Sequence changes in a minibinder against an NlpC/P60 family protein

The target was an NlpC/P60 family protein from unclassified Caudoviricetes.

Target sequence: MKAEDYINSVIGKPWAICAEGPEEFDCWGLVLDSFRKLDGIELPQVTSYTNELNSKGASGAEAIKSGSYIKCEPHDGAIMAAFFEDKFVHTGRCLCGGVVHATSGLSVRFDKYRVINATNQRVEYFKYAPNTAS

Starting binder: SLDELEAEADRLLDRLVAKPKEYMEKSPEAFEKYKAAAQALTTFLFQIKRQPDPEESARNAIREAKSVLQ

Modelled complex:
């Protein structure tokens, strides 16, 4: 499946808490679905988080902290993480020069990197980089 | 053409996002208008074709961005 086809398949679908598709997504659930559909990868599940964020958002925050991800520049395949006052508040998948993401109260949309960076207090990008023995 | 409107939207977007803190610090209302205008200009690749009249939607996004820049 091509990245453009994936984006076209999810654009406009509604946000729902703890949803991972195919008809509804939350922010982290969309990232999980994109890795399954585009990469054939099931991202690691996390076992603990607080209820201060929605449950998928809390799982995303904890996954990024766990060290399977390396901070990077924005690129196709990366994960976008947005922070407000140092709290993880939003995430999306980097594809086609921007971010596809699901926001509470909205539907899935695509925004170019420069819009993402300009409309959030702080944005960081991560690549999934599990440790391997060679 | 829609291609020409997209090129104009891309140039306006560069102007709009050049100094985001100016809009963040004005007022919550000004920042919301700024965000809406920026998001409207970025939707051409995937979202514009879902509109009943893509060229009119593009012209409206451009008009709104110009209003924010003034």
């Amino acid at each position: 499946m091509k990245a453009e086809d994936y984006i076209n398949s999810v654009i406009g679908k509604p946000w729902a808490i703890c949803a991972e598709g195919p008809e509804e997504f939350d922010c982290w659930g969309l990232v999980l679905d994109s890795f399954r559909k585009l990469d054939g990868i099931e991202l690691p599940q996390v076992t603990s988080y607080t209820n201060e964020l929605n449950s998928k958002g809390a799982s995303g925050a904890e996954a990024i902290k766990s060290g399977s991800y390396i901070k990077c520049e924005p690129h196709d395949g990366a994960i976008m993480a947005a922070f407000f006052e140092d709290k993880f508040v939003h995430t999306g998948r980097c594809l086609c020069g921007g971010v596809v993401h699901a926001t509470s109260g909205l539907s899935v949309r695509f925004d170019k990197y420069r819009v993402i960076n300009a409309t959030n207090q702080r944005v960081e990008y991560f690549k999934y980089a599990p440790n391997t023995a060679s | 053409s829609l291609d020409e409107l997209e090129a104009e939207a891309d140039r306006l977007l560069d102007r709009l996002v050049a100094k985001p803190k100016e809009y963040m610090e004005k007022s919550p209302e000004a920042f919301e208008k700024y965000k809406a205008a920026a998001q409207a200009l970025t939707t051409f690749l995937f979202q514009i074709k879902r509109q009943p009249d893509p060229e009119e939607s593009a012209r409206n996004a451009i008009r709104e961005a110009k209003s924010v820049l003034q």

All structures were computed, and each change's effect was judged from the modelled interface rather than measured.

The first mutant was D14N, in the binder's first helix, where the aspartate formed a salt bridge with target R114. Predicted binding was reduced, and the complex could not be modelled reliably. Asparagine has much the same shape, so the lost charge was the likely cause.

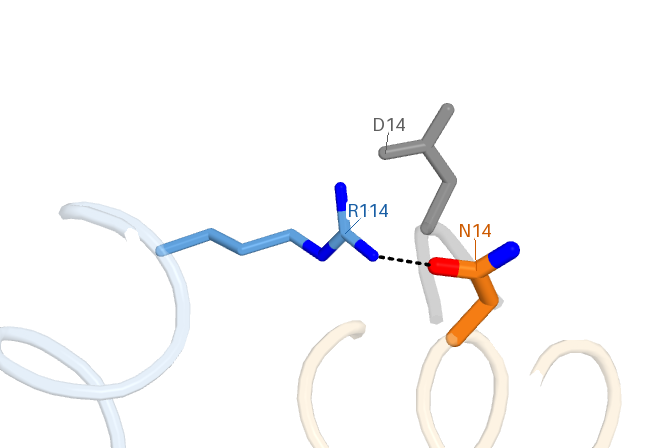
D14N beside target R114, with the old side chain gray, the new one orange and target residues blue. Dashes in these pictures mark polar contacts in a single prediction; the text goes by what most predictions agree on, which may be fewer bonds.

Next came P20T with F46L. The proline touched target A118, while the phenylalanine, in the second helix, lay among target E4, I7, I11, C96 and F110. Predicted binding was essentially unchanged, and neither change was kept. The threonine still met A118, but the smaller leucine reached only F110. New contacts from binder K21, M24 and Q39 may have offset losses here and elsewhere.

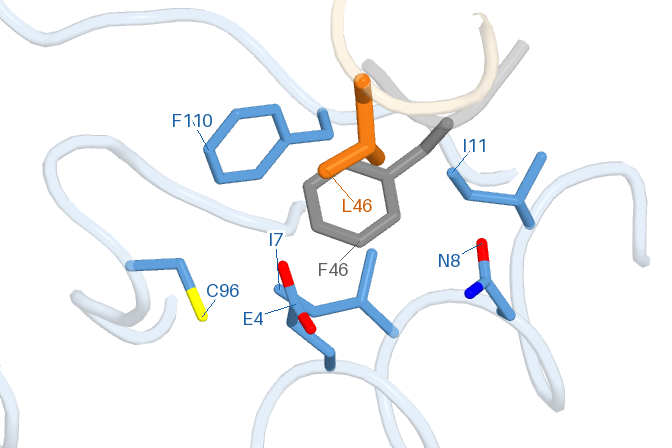
F46L among target E4, I7, N8, I11, C96 and F110.

L13D was paired with Q47Y. The leucine rested against target R114 and V115; the glutamine touched target I11 and R109 and hydrogen-bonded to the F110 backbone. Predicted binding fell sharply, leaving no dependable pose. A carboxylate against valine could have been costly, as could a bulky ring at 47.

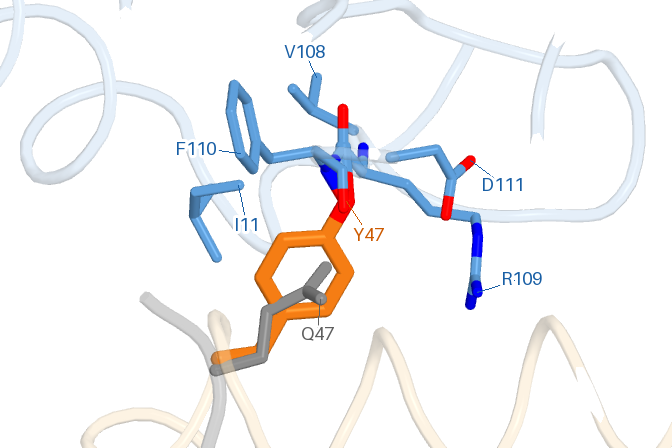
Q47Y near target I11, V108, R109, F110 and D111.

F46Y and Q47L together altered the neighboring binder residues that met target I11 and F110. This mutant had reduced predicted binding and an uncertain placement. The added hydroxyl may have suited the largely nonpolar site poorly, or the glutamine's hydrogen bond may have been missed.

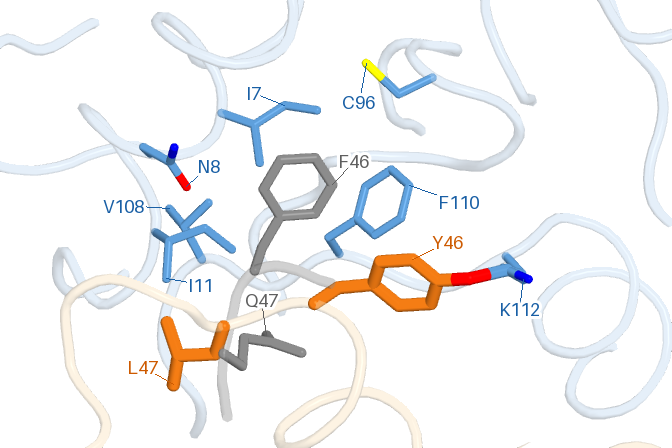
F46Y and Q47L with target I7, N8, I11, C96, V108, F110 and K112.

M24E and F46E replaced a methionine that grazed target N120 and the phenylalanine beside target I7, I11 and F110. Predicted binding was reduced, with no trustworthy pose. Putting a charge in that hydrophobic patch seemed the likelier problem, though neither change was tested alone.

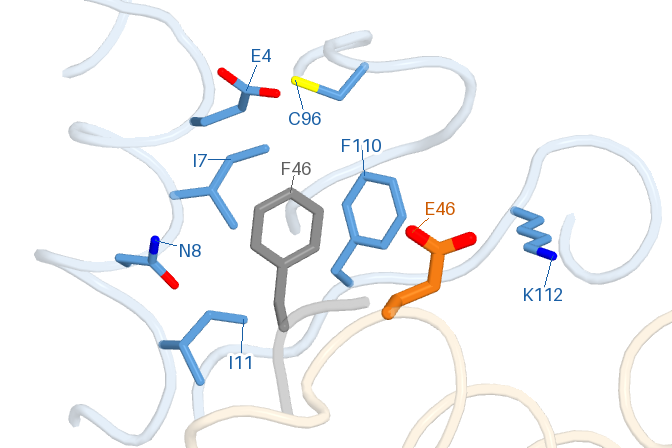
F46E, overlaid on the baseline pose, with target E4, I7, N8, I11, C96, F110 and K112.

P20V changed only the proline next to target A118. Predicted binding improved greatly, and this mutant became the baseline. The valine touched both A118 and T119, binder K21 reached A118, and binder M24 settled against T119 and N120. A branched nonpolar side chain, with a backbone freed from the proline ring, probably seated this end of the helix better.

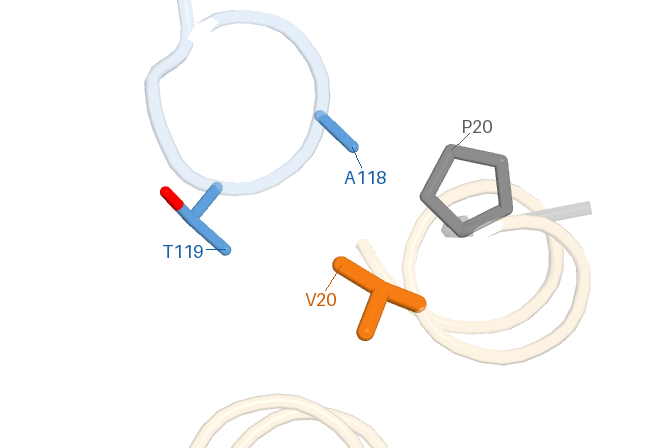
P20V at target A118 and T119, with the earlier binder superimposed.

K21E was then combined with Q47I. The lysine lay against target A118, and the glutamine now hydrogen-bonded to target N8 while touching I11. The pair made no real difference to predicted binding and was set aside. The glutamate still met A118, and the isoleucine kept I11 without the hydrogen bond, so nonpolar contact may have been enough at 47.

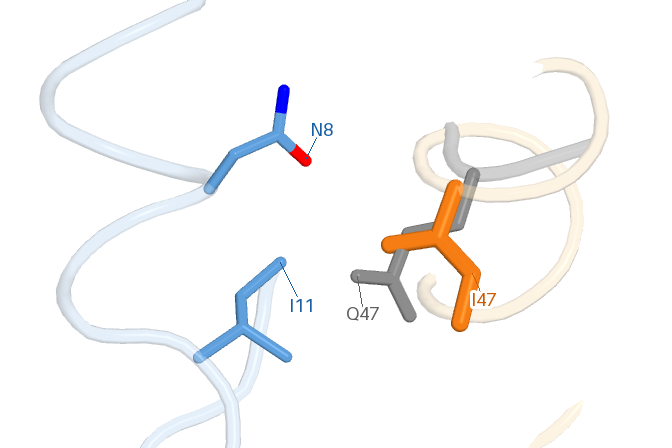
Q47I beside target N8 and I11.

K21M replaced the same lysine at target A118 by itself. Predicted binding was reduced. The methionine retained that contact, but binder M24 came away from target N120. With glutamate apparently tolerated, this position may prefer a charged tip, though the contacts offered little explanation.

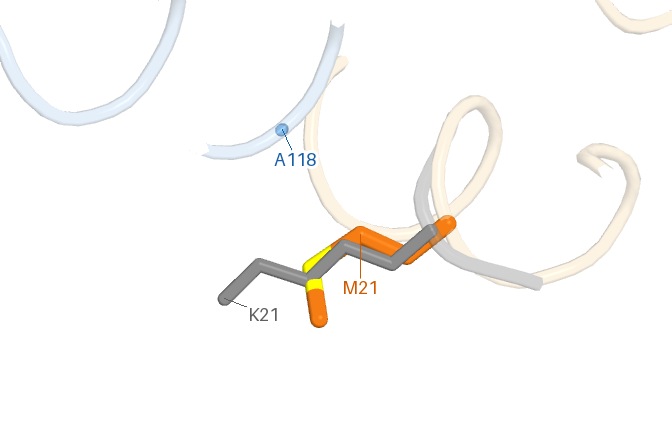
K21M next to target A118.

L13M and T43S involved the leucine on target R114 and V115 and a second-helix threonine that touched target I11 and hydrogen-bonded to the F110 backbone. A large drop in predicted binding followed. The methionine kept the leucine's partners and the serine kept the hydrogen bond, but its I11 contact vanished, as did the bond from binder Q47 to target N8. Either the missing methyl or the more flexible methionine could have been responsible.

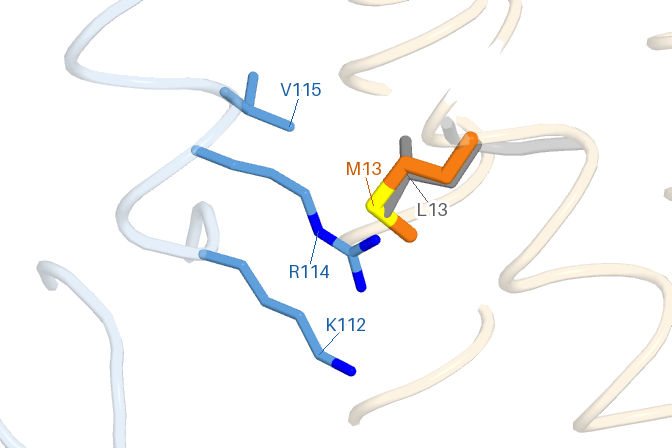
L13M against target K112, R114 and V115.

T42S trimmed a second-helix threonine that touched target D111 and V115 and hydrogen-bonded to the K112 backbone. Predicted binding improved, and the change joined P20V in the baseline. The serine held only the hydrogen bond, while binder L13 and L45 both gained contact with K112. Removing the methyl probably let the surfaces close more snugly there.

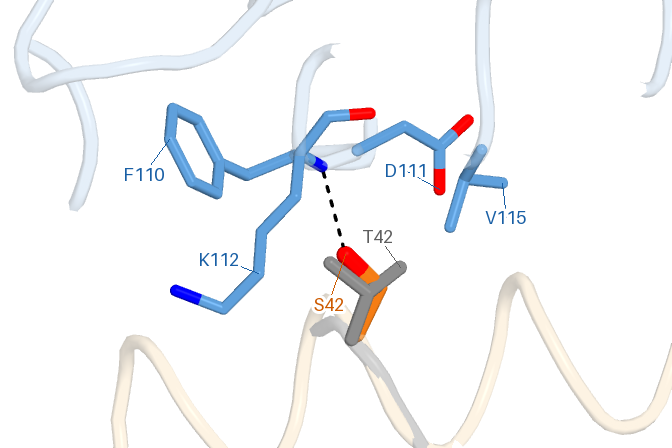
T42S with target F110, D111, K112 and V115.

D14Q returned to the aspartate paired with target R114. It reduced predicted binding. The glutamine still reached the arginine, but through a hydrogen bond in place of the salt bridge. As with asparagine, a neutral amide appeared a poor substitute for the charge.

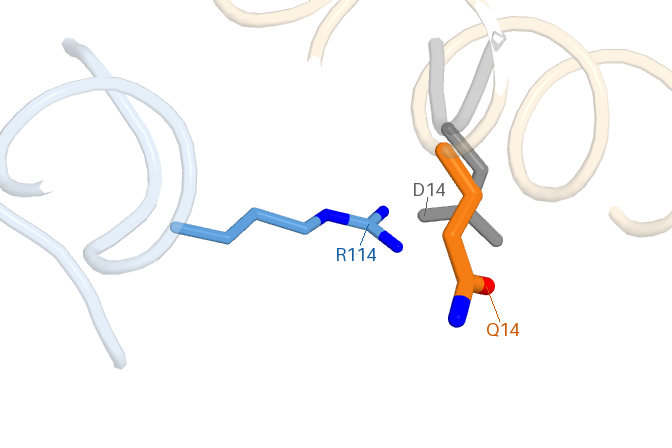
D14Q facing target R114.

M24R came with A40G. The methionine lay against target T119 and N120, and the alanine had no consistent partner. Predicted binding stayed about level, so the baseline stood. The arginine hydrogen-bonded to the backbone of target A118 and N120, while binder F31 lost target T119. The glycine made no steady contact and may have loosened the second helix, masking any gain.

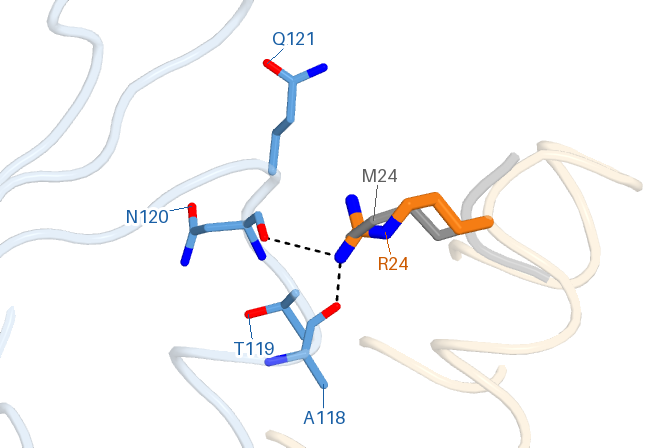
M24R near target A118, T119, N120 and Q121.

V17N changed a first-helix valine that sat against target R114 and V115. Predicted binding was greatly reduced. The asparagine met V115 and A118 instead, and binder L13 lost target K112, although binder Q39 and S42 picked up target D111. A polar amide was probably ill suited to covering this nonpolar surface.

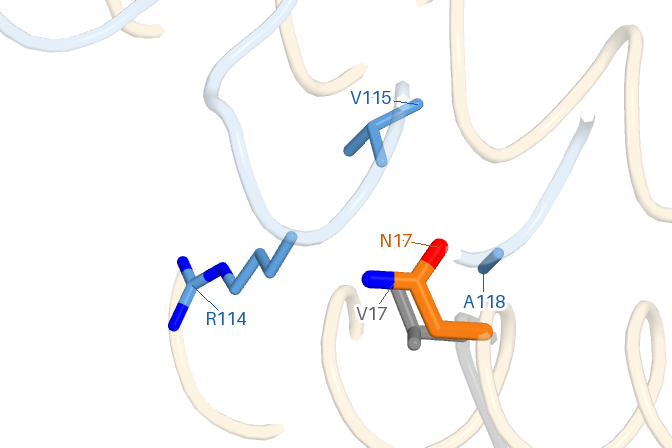
V17N among target R114, V115 and A118.

Q47A shortened the glutamine that bonded to target N8 and touched I11. The loss in predicted binding was large. The alanine only brushed N8 and no longer reached I11. Since the mutant carrying isoleucine had held up, the missing bulk against I11 probably mattered more than the hydrogen bond.

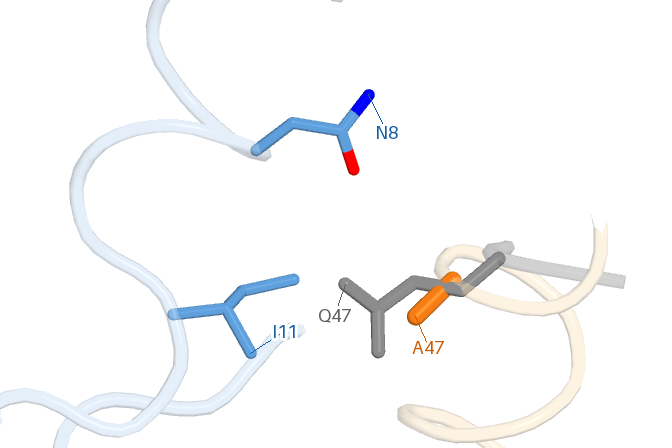
Q47A beside target N8 and I11.

A9L was combined with M24R, changing a first-helix alanine without steady target contact and the methionine on target T119 and N120. This improved predicted binding, and both changes entered the baseline. The arginine again bonded to the A118 and N120 backbone, binder S42 added a bond to the target F110 backbone, and binder F46 reached target N8. The leucine stayed off the target and may have steadied the binder's fold, but neither change was isolated.

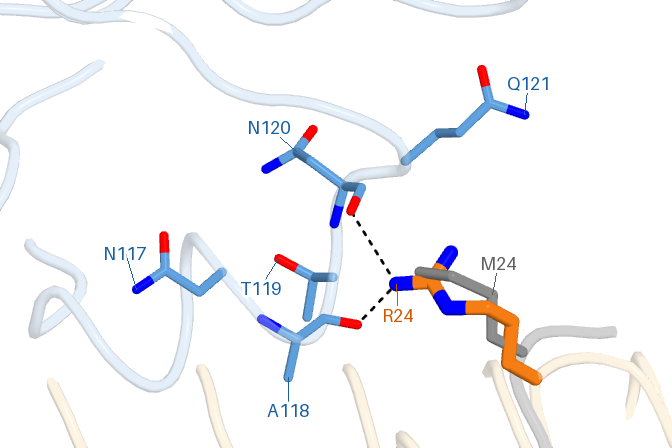
M24R with target N117, A118, T119, N120 and Q121.

D10E lengthened a first-helix aspartate that formed a salt bridge with target R114. Predicted binding was little changed, and the aspartate stayed. The glutamate bridged to both K112 and R114 and added a backbone hydrogen bond with R114. Its greater flexibility may have cancelled the benefit of the extra reach.

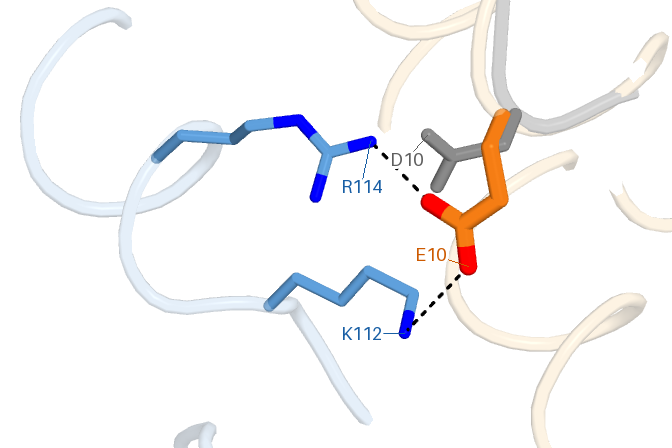
D10E with target K112 and R114.

L13Y replaced the leucine now lying against target K112, R114 and V115. Predicted binding dropped steeply. The tyrosine touched the same residues, but binder D10 lost its salt bridge to R114, and binder V17 and A38 lost V115. The larger ring probably wedged the surfaces apart.

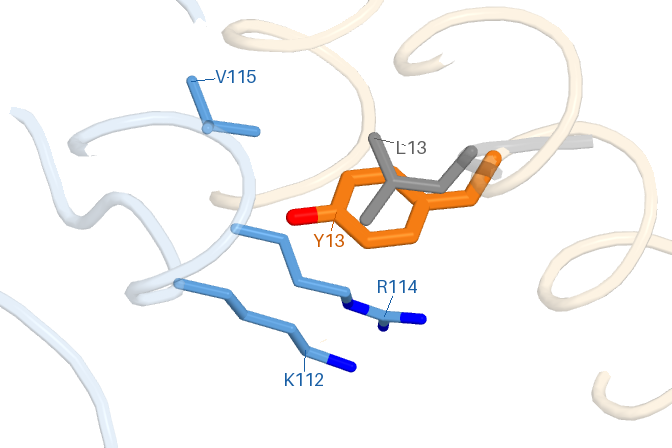
L13Y against target K112, R114 and V115.

K35Y changed a second-helix lysine resting on target T119. Here predicted binding was much reduced. The tyrosine added target V115, and binder Q39 bonded to target D111, but binder R24 lost its bond to target N120 and binder F46 lost target N8. Losses at both ends suggested that the ring had shifted the whole binder.

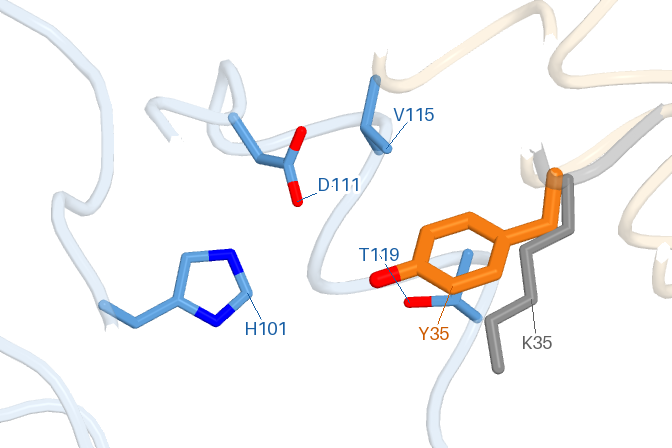
K35Y near target H101, D111, V115 and T119.

The best design carried A9L, P20V, M24R and T42S. Its interface was modelled with confidence, and its predicted binding was greatly improved over the start.

Final binder: SLDELEAELDRLLDRLVAKVKEYREKSPEAFEKYKAAAQALSTFLFQIKRQPDPEESARNAIREAKSVLQ

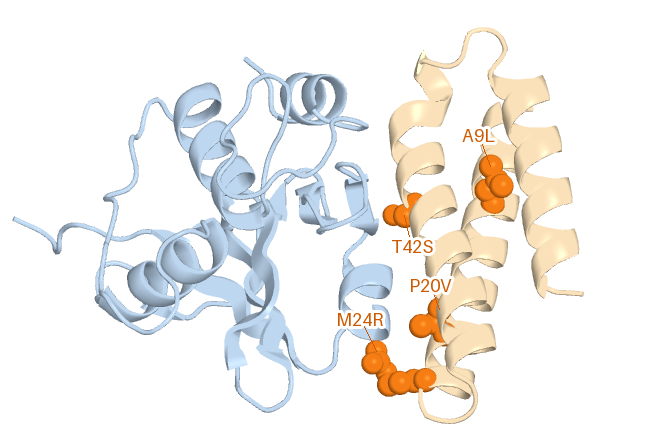
The final complex, with the target pale blue, the binder pale orange and side chains that differ from the start as orange spheres.

On the binder's first helix, the predictions favored an acid at 14 facing target R114, with either acid serving at 10. They favored leucine at 13 and valine at 17 over target V115 and R114, and valine at 20 against target A118 and T119. Arginine at 24, bonding to the nearby target backbone, helped in combination with leucine at 9.

On the second helix, they favored a small hydroxyl at 42 for the target's F110 and K112 backbone, and enough bulk at 47 to cover target I11. Threonine at 43 and phenylalanine at 46, in the patch around target I11 and F110, were never bettered, though both were varied only in pairs. The changes to avoid were neutral amides at 14, asparagine at 17, methionine at 21, alanine at 47, and tyrosine at 13 or 35, where a large ring appeared to disturb the surrounding contacts.